A surface that mixes acidic and basic side chains with a histidine and a few hydrophobic groups poses an awkward chemical problem, since a binder must cover the nonpolar patches without leaving nearby charges buried and unpaired. Such a site, on a MarR family winged helix-turn-helix transcriptional regulator from Roseomonas, was the target of a 118-residue nanobody. All structures and binding effects came from calculation rather than experiment.

Target sequence: MRDLNRAIQRHLQARLQPHGVAPGAWYFLRVLWEEDGITQRDLARRVGMMEPTAVIALRGIEAQGWIHRVRSETDKRKVHIFLTAAGRDLREVLVPEAHEVNALATRNLSEDEARMLRALLRRARANFPAGD

Starting nanobody: QVQLQESGGGLVQAGGSLRLSCAGSGRTDGITEMAWFRQAPGKEREFVSSIWLRDGYTVYRDSVKGRFTIARDNAANAVYLQMNSLKPEDTAVYYCAAWDQREKRAYWGQGTQVTVSS

The two are predicted to dock like this:
Amino acid sequence: MRDLNRAIQRHLQARLQPHGVAPGAWYFLRVLWEEDGITQRDLARRVGMMEPTAVIALRGIEAQGWIHRVRSETDKRKVHIFLTAAGRDLREVLVPEAHEVNALATRNLSEDEARMLRALLRRARANFPAGD
Amino acid sequence: QVQLQESGGGLVQAGGSLRLSCAGSGRTDGITEMAWFRQAPGKEREFVSSIWLRDGYTVYRDSVKGRFTIARDNAANAVYLQMNSLKPEDTAVYYCAAWDQREKRAYWGQGTQVTVSS
């Protein structure tokens, strides 16, 4: 599993790099496409990072114009992370790239083998709480 | 519940300027961002520029930076796109979009044609 994951990540990054997507940014964008407006703290937890590390990465993503960090008006300790129009549009560009990497990973499997592999991976993943 | 009306498109020679306007009406209290997209014939729609309405944060596509300026009208629920130094590759239908953060929904205008002749 570790060798396969490393190969997938390497190929994914190679497809993302021409679009200007820094290493790791993909995982933040994936969460935001599902839960726009999440707090910075909760986003860091969802990605599995300590908040200070996530802040550095999020500043880079903001500088590319894909998100906007907005301090809460009612609780100044909270920062909310919003997709911009550019960040929402980027999903249509990047999701096909991720699908191509997934297709590559299973290209020598039958449909039945690929279905079983996905089912077995879901079962194995369920042994880890909170998806961390 | 949000209607958007674009205006200001037309024919212009390369190097010229146009100003597009987009006025929003209806229930606009959830709108947090307004944006411009464009689509040339046979191509996919692409992002051009956006502005966050409360703090004025702006985003531009790299190919239009320094030539296009997005701004809000403080007295109206409207935005405009000042397009300078226009090039033939800027030819497209330009669409105004508004993002409602409460509904998690985009509203779109009908588009305005911009044609840049060489």
């Amino acid at each position: 599993m570790r060798d396969l994951n490393r190969a997938i990540q390497r190929h994914l990054q190679a497809r993302l790099q021409p679009h200007g997507v820094a290493p790791g940014a993909w995982y933040f964008l994936r969460v935001l496409w599902e839960e726009d407006g999440i707090t910075q703290r909760d986003l860091a937890r969802r990605v599995g990072m300590m908040e200070p590390t996530a802040v550095i990465a999020l500043r880079g993503i903001e500088a590319q114009g894909w998100i906007h960090r907005v301090r809460s008006e009612t609780d100044k300790r909270k920062v909310h992370i919003f997709l911009t129009a550019a960040g929402r549009d980027l999903r249509e560009v990047l999701v096909p790239e991720a699908h191509e990497v997934n297709a590559l990973a299973t290209r020598n499997l039958s449909e039945d083998e690929a279905r079983m592999l996905r089912a077995l991976l879901r079962r194995a993943r369920a042994n880890f709480p909170a998806g961390d | 519940q949000v209607q958007l009306q674009e205006s200001g498109g037309g024919l212009v020679q390369a190097g010229g300027s146009l100003r597009l306007s987009c006025a929003g009406s209806g229930r606009t209290d959830g709108i947090t961002e307004m944006a411009w997209f464009r689509q040339a014939p046979g191509k996919e729609r692409e992002f051009v520029s956006s502005i966050w309405l409360r703090d004025g944060y702006t985003v531009y596509r790299d190919s239009v930076k320094g030539r296009f300026t997005i701004a809000r009208d403080n007295a109206a629920n409207a935005v405009y796109l000042q397009m300078n130094s226009l090039k033939p590759e800027d030819t497209a239908v330009y669409y105004c979009a508004a993002w409602d953060q409460r509904e998690k929904r985009a509203y779109w205008g009908q588009g305005t044609q911009v044609t840049v002749s060489s």

Residues are numbered sequentially along each chain, not by an antibody scheme. In the starting model, the nanobody's CDR2 lay over target strand residues His68, Val70 and Phe82, while CDR1 and the framework met the helix carrying Ala85, Arg88 and Asp89. CDR3 reached the target's Asp36, Phe82 and Arg88. Each mutant was compared with the current lead, initially this design. Throughout, mutated residues belong to the nanobody and their contact partners to the target.

The first mutant, p.Asp55Tyr, replaced a CDR2 aspartate that lay against the target's His68 and hydrogen-bonded to it. Computed binding went down sharply. No reliable pose emerged, and a bulky phenol may have been unable to reproduce the short polar contact.

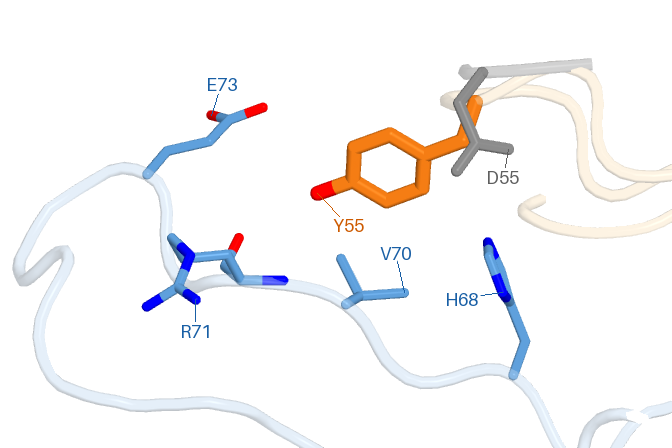
The p.Asp55Tyr mutant laid onto the earlier pose near His68, Val70, Arg71 and Glu73, with the old side chain gray, the new one orange and target residues blue. These views use one predicted model apiece and draw its polar contacts as dashes; the description keeps to bonds found in a majority of the models.

With p.Asp55Leu, the same His68 partner became a hydrocarbon of similar size. This mutant was predicted to bind far worse and also lacked a dependable pose. Leucine cannot hydrogen-bond through its side chain, suggesting that polarity mattered here beyond size.

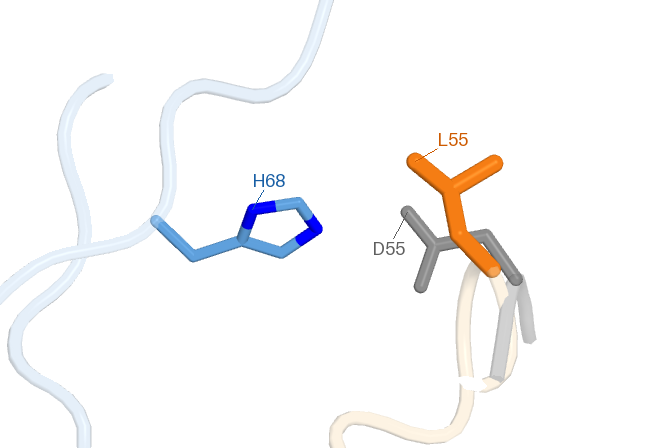
The p.Asp55Leu mutant laid onto the earlier pose beside target His68.

In CDR3, p.Ala106Asp put a charge where alanine had made no persistent target contact. The predicted effect was positive, and the mutant became the current lead. Aspartate made no persistent contact either, so the contacts left the gain unexplained.

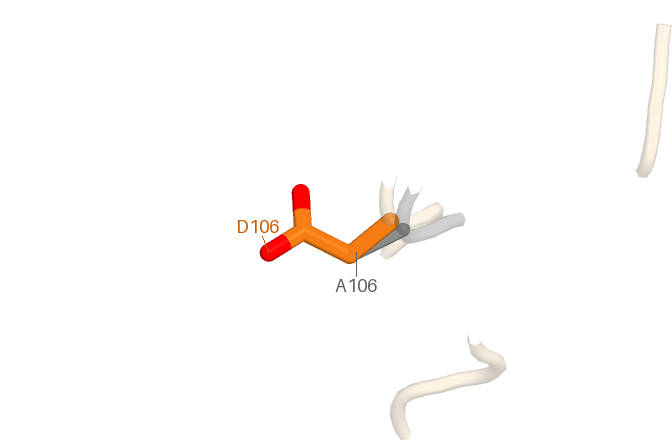
The p.Ala106Asp site, with no target residue close enough to be drawn.

The CDR1 mutation p.Glu33Phe removed a glutamate that rested against Thr84 and Ala85, hydrogen-bonded to the Ala85 backbone and formed a salt bridge with Arg88. The result was a much poorer predicted binder. The nanobody adopted a different pose, with Phe33 against His68 and Phe82, implying that the glutamate had helped fix its position on the helix.

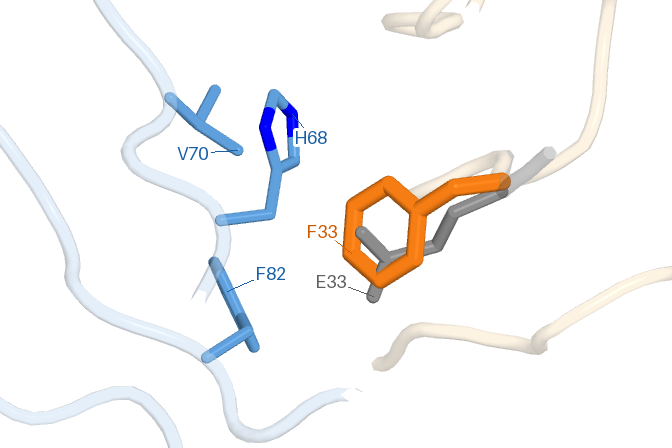
The p.Glu33Phe site near target His68, Val70 and Phe82, with the old binder laid onto the new pose.

The mutant p.Tyr57Arg/p.Lys104Leu altered two loops. Tyr57 in CDR2 had touched His68 and hydrogen-bonded to the Glu62 backbone, while Lys104 in CDR3 had bonded to the Asp36 backbone. Computed binding went down. Arg57 stayed against His68, formed a salt bridge with Glu62 and bonded to the Arg69 backbone, but Leu104 had no lasting partner and the nanobody's Asp55 lost its bond to His68. The lost bonds may have outweighed the new ones, though neither mutation could be singled out.

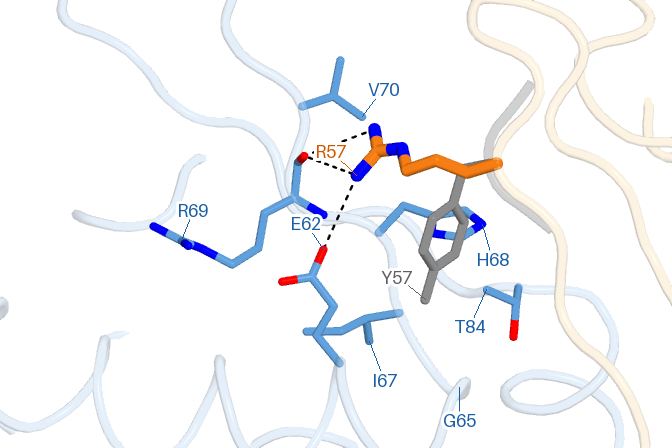
The p.Tyr57Arg mutation among target residues including Glu62, His68 and Arg69.

Within CDR2, p.Trp52Phe/p.Asp55Asn shrank the ring that covered His68, Val70 and Phe82 and neutralized the aspartate bonded to His68. The predicted effect was negative. Phe52 contacted His68 and Thr84, while Asn55 kept the hydrogen bond but no longer nestled against the histidine. This pair alone could not show which change was responsible.

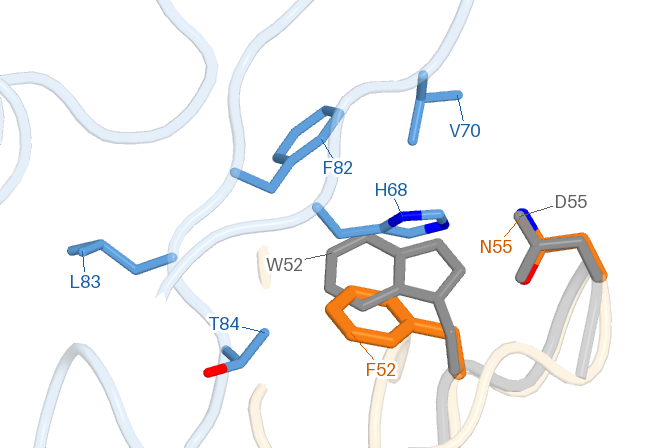
The p.Trp52Phe/p.Asp55Asn mutations with target His68, Val70, Phe82 and Thr84.

A small branched side chain took the place of that same indole in p.Trp52Val, and the mutant was predicted to bind worse. Of the tryptophan's three partners, valine retained only His68, probably being too short to cover the strand surface.

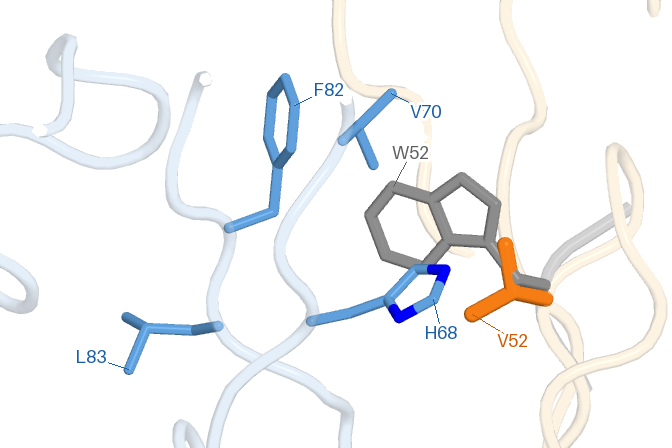
The p.Trp52Val mutation facing target His68, Val70 and Phe82.

Next, p.Trp52Phe alone replaced the indole over His68, Val70 and Phe82. Computed binding went up, and this mutant became the current lead. Phe52 sat against His68 and Thr84, and the nanobody's Val59 gained contact with Thr84, so the smaller ring perhaps allowed a closer fit. The result also implicated p.Asp55Asn in the earlier pair, suggesting that position 55 benefited from its charge.

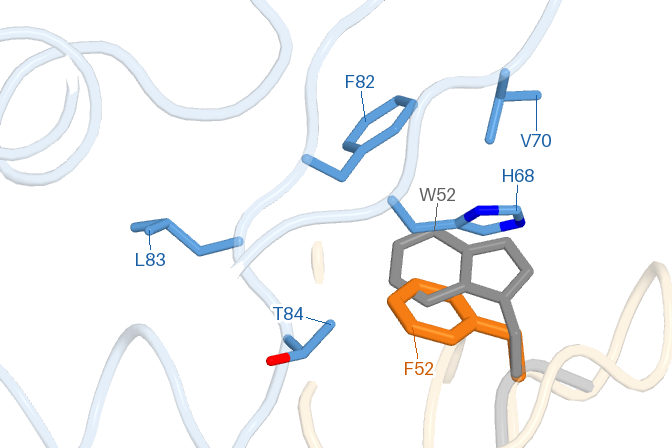
The p.Trp52Phe mutation beside target His68, Val70, Phe82 and Thr84.

On this background, p.Tyr57Arg replaced a tyrosine whose only steady partner was now His68. The predicted effect was strongly negative. Arginine formed a salt bridge with Glu62 and both touched and hydrogen-bonded to His68, but the nanobody's Asp55 lost its packing against that histidine. Both arginine mutants had thus disturbed Asp55, a possible reason why the added polar contacts did not pay.

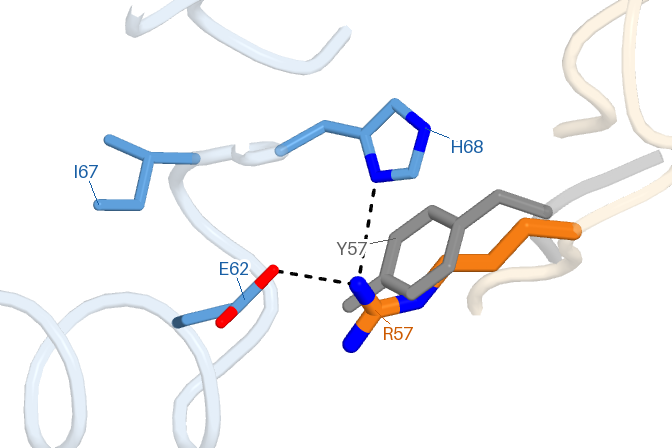
The p.Tyr57Arg mutation near target Glu62, Ile67 and His68.

Only the hydroxyl was removed from this His68-facing ring in p.Tyr57Phe. Computed binding was essentially unchanged, and the current lead was retained. Phe57 contacted Glu62 and His68, and the nanobody's Phe52 picked up Phe82. The hydroxyl appeared dispensable in this setting.

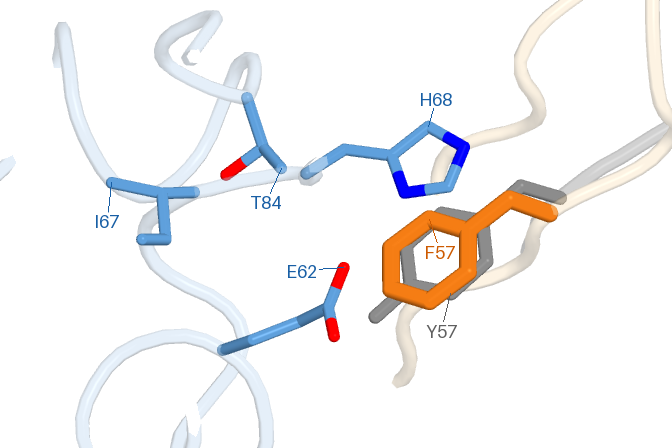
The p.Tyr57Phe mutation with target Glu62, Ile67, His68 and Thr84.

The mutant p.Phe52Tyr/p.Tyr57Phe added a hydroxyl to the ring touching His68 and Thr84 and removed one from the ring touching only His68. It was a far poorer predicted binder. Both rings still met His68, but Tyr52 traded Thr84 for Val70. Since p.Tyr57Phe alone had been neutral, the new hydroxyl, by itself or in combination, was the likelier cause.

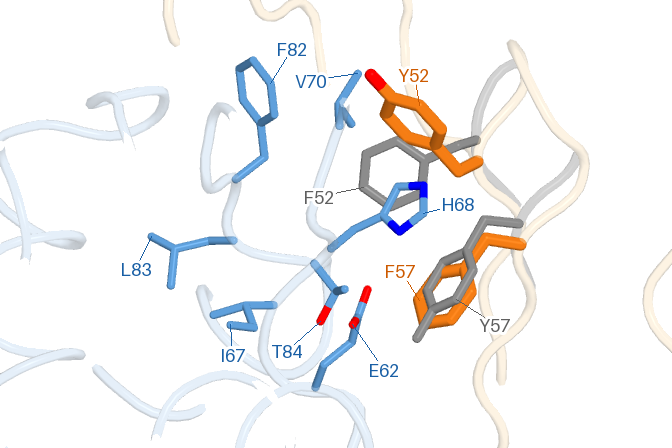
The p.Phe52Tyr/p.Tyr57Phe mutations around target His68, Val70 and Thr84.

Charges changed in two loops with p.Arg54Asp/p.Gln101Arg. Arg54 in CDR2 had formed a salt bridge with Glu73, and Gln101 in CDR3 had leaned on Phe82. The mutant was predicted to bind better and became the current lead. Asp54 had no stable partner, whereas Arg101 kept Phe82 and added a salt bridge with Asp36. Arginine plausibly suited neighboring aromatic and acidic groups, but neither mutation was tested separately.

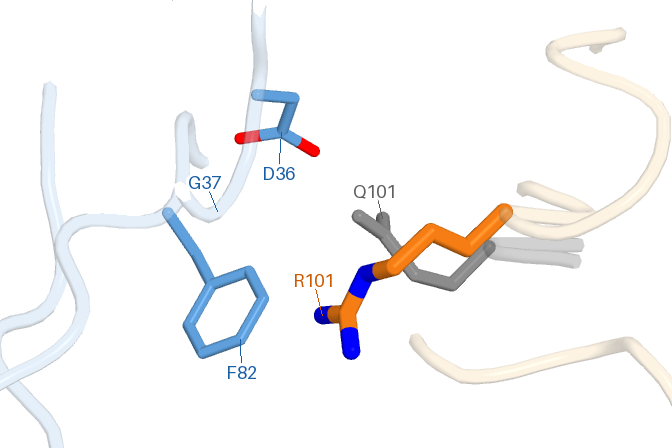
The p.Gln101Arg mutation beside target Asp36, Gly37 and Phe82.

In p.Thr32Val/p.Asp106Ala, a CDR1 threonine without steady contacts was replaced along with the CDR3 aspartate, which by now grazed Arg88. Computed binding went down. Neither new residue engaged the target, and a weak attraction to Arg88 may have been lost, although the two effects were confounded.

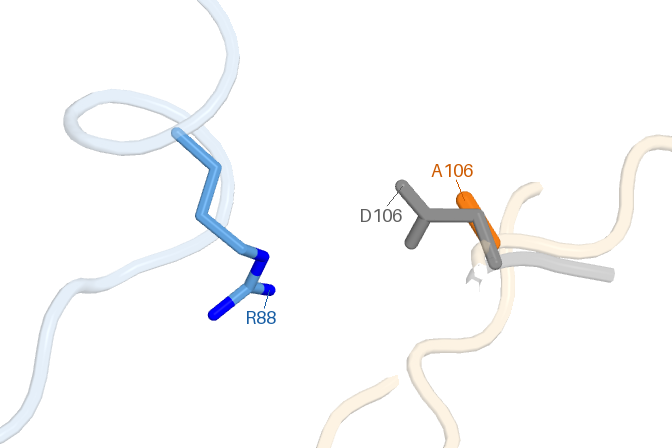
The p.Asp106Ala mutation near target Arg88.

Two aromatic rings gave way to aliphatic chains in p.Phe52Met/p.Tyr57Ile. Both had contacted His68, and Phe52 had also touched Thr84. The predicted effect was large and negative. No trustworthy pose was obtained, hinting that hydrophobicity alone could not substitute for flat rings around the histidine.

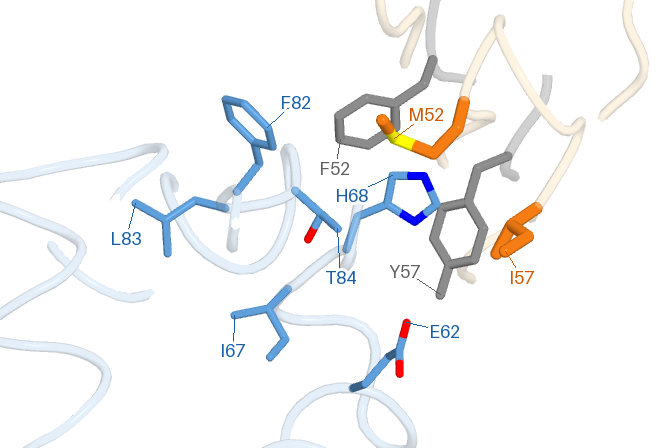
The p.Phe52Met/p.Tyr57Ile mutations with target Glu62, His68, Phe82 and Thr84.

The single reversion p.Asp106Ala removed the carboxylate that brushed Arg88 and gave a poorer predicted binder. Alanine again made no lasting contact. This agreed with the original gain from aspartate and could reflect a loose electrostatic attraction, though so marginal a contact was weak evidence for a mechanism.

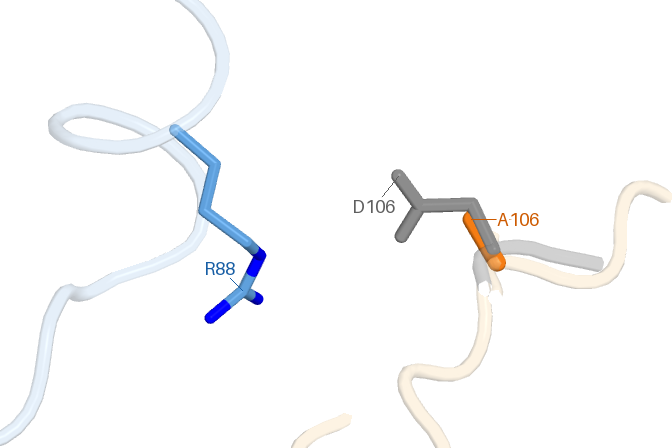
The p.Asp106Ala mutation and target Arg88.

With p.Tyr57Ser, the ring against His68 was removed while a hydroxyl remained. Computed binding went down steeply. Serine scarcely reached His68, and although the nanobody's Asp54 gained a hydrogen bond to that histidine, its Asp55 lost one and its Val59 lost Thr84. The ring had probably supported the surrounding CDR2 contacts.

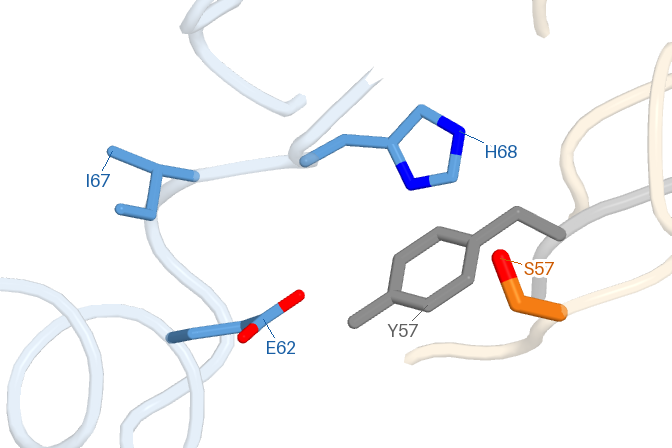
The p.Tyr57Ser mutation near target Glu62, Ile67 and His68.

The mutation p.Phe52Tyr, now alone, added a hydroxyl to the ring lying on His68 and Thr84. The mutant was predicted to bind worse. Tyr52 kept both contacts and even hydrogen-bonded to the Leu83 backbone, so the contacts did not explain the decline. The cost of desolvating the hydroxyl was one possibility.

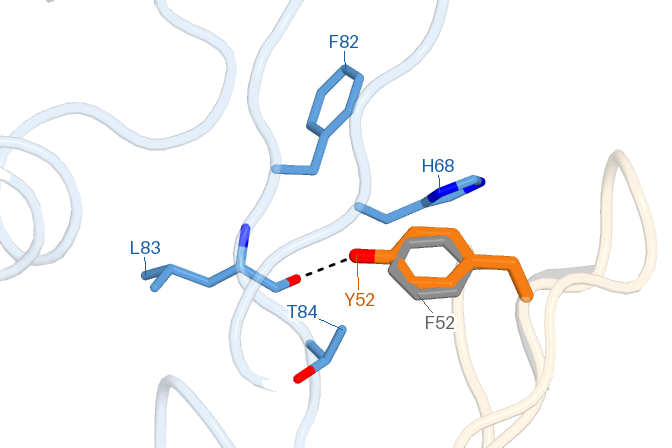
The p.Phe52Tyr mutation among target His68, Phe82, Leu83 and Thr84.

The best design overall carried p.Trp52Phe/p.Arg54Asp/p.Gln101Arg/p.Ala106Asp. It was predicted to bind far better than the starting nanobody, with a confidently modelled interface.

Final nanobody: QVQLQESGGGLVQAGGSLRLSCAGSGRTDGITEMAWFRQAPGKEREFVSSIFLDDGYTVYRDSVKGRFTIARDNAANAVYLQMNSLKPEDTAVYYCAAWDRREKRDYWGQGTQVTVSS

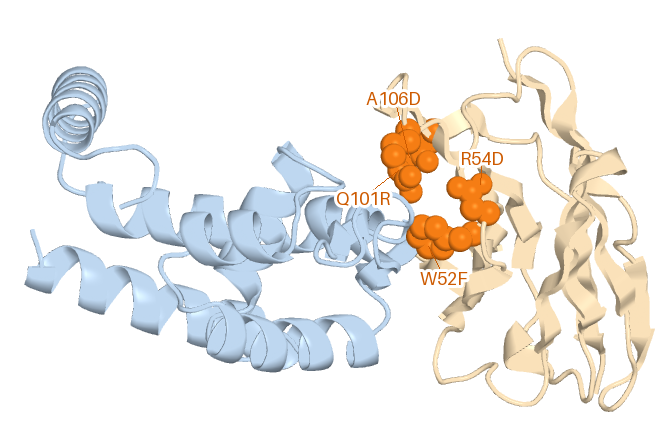
The final complex, with the target pale blue, the nanobody pale orange and side chains that differ from the start as orange spheres.

Taken together, the predictions favored surrounding the target's His68 with three nanobody side chains: phenylalanine at 52, a hydrogen-bonding aspartate at 55, and tyrosine or phenylalanine at 57. At the target helix, they favored keeping Glu33 paired with Arg88 and the Ala85 backbone. The nanobody's Phe37, Phe47, Val59 and Trp99 supplied further packing there and on adjacent loops, but were never varied. Arg101, spanning target Asp36 and Phe82, was favored jointly with Asp54, and Asp106 was favored despite little direct contact. The predictions argued against phenylalanine at 33, the uncharged replacements tried at 55, valine or tyrosine at 52, arginine or serine at 57, and losing both rings together. An extra hydrogen bond or salt bridge near His68 was no guarantee of better predicted binding.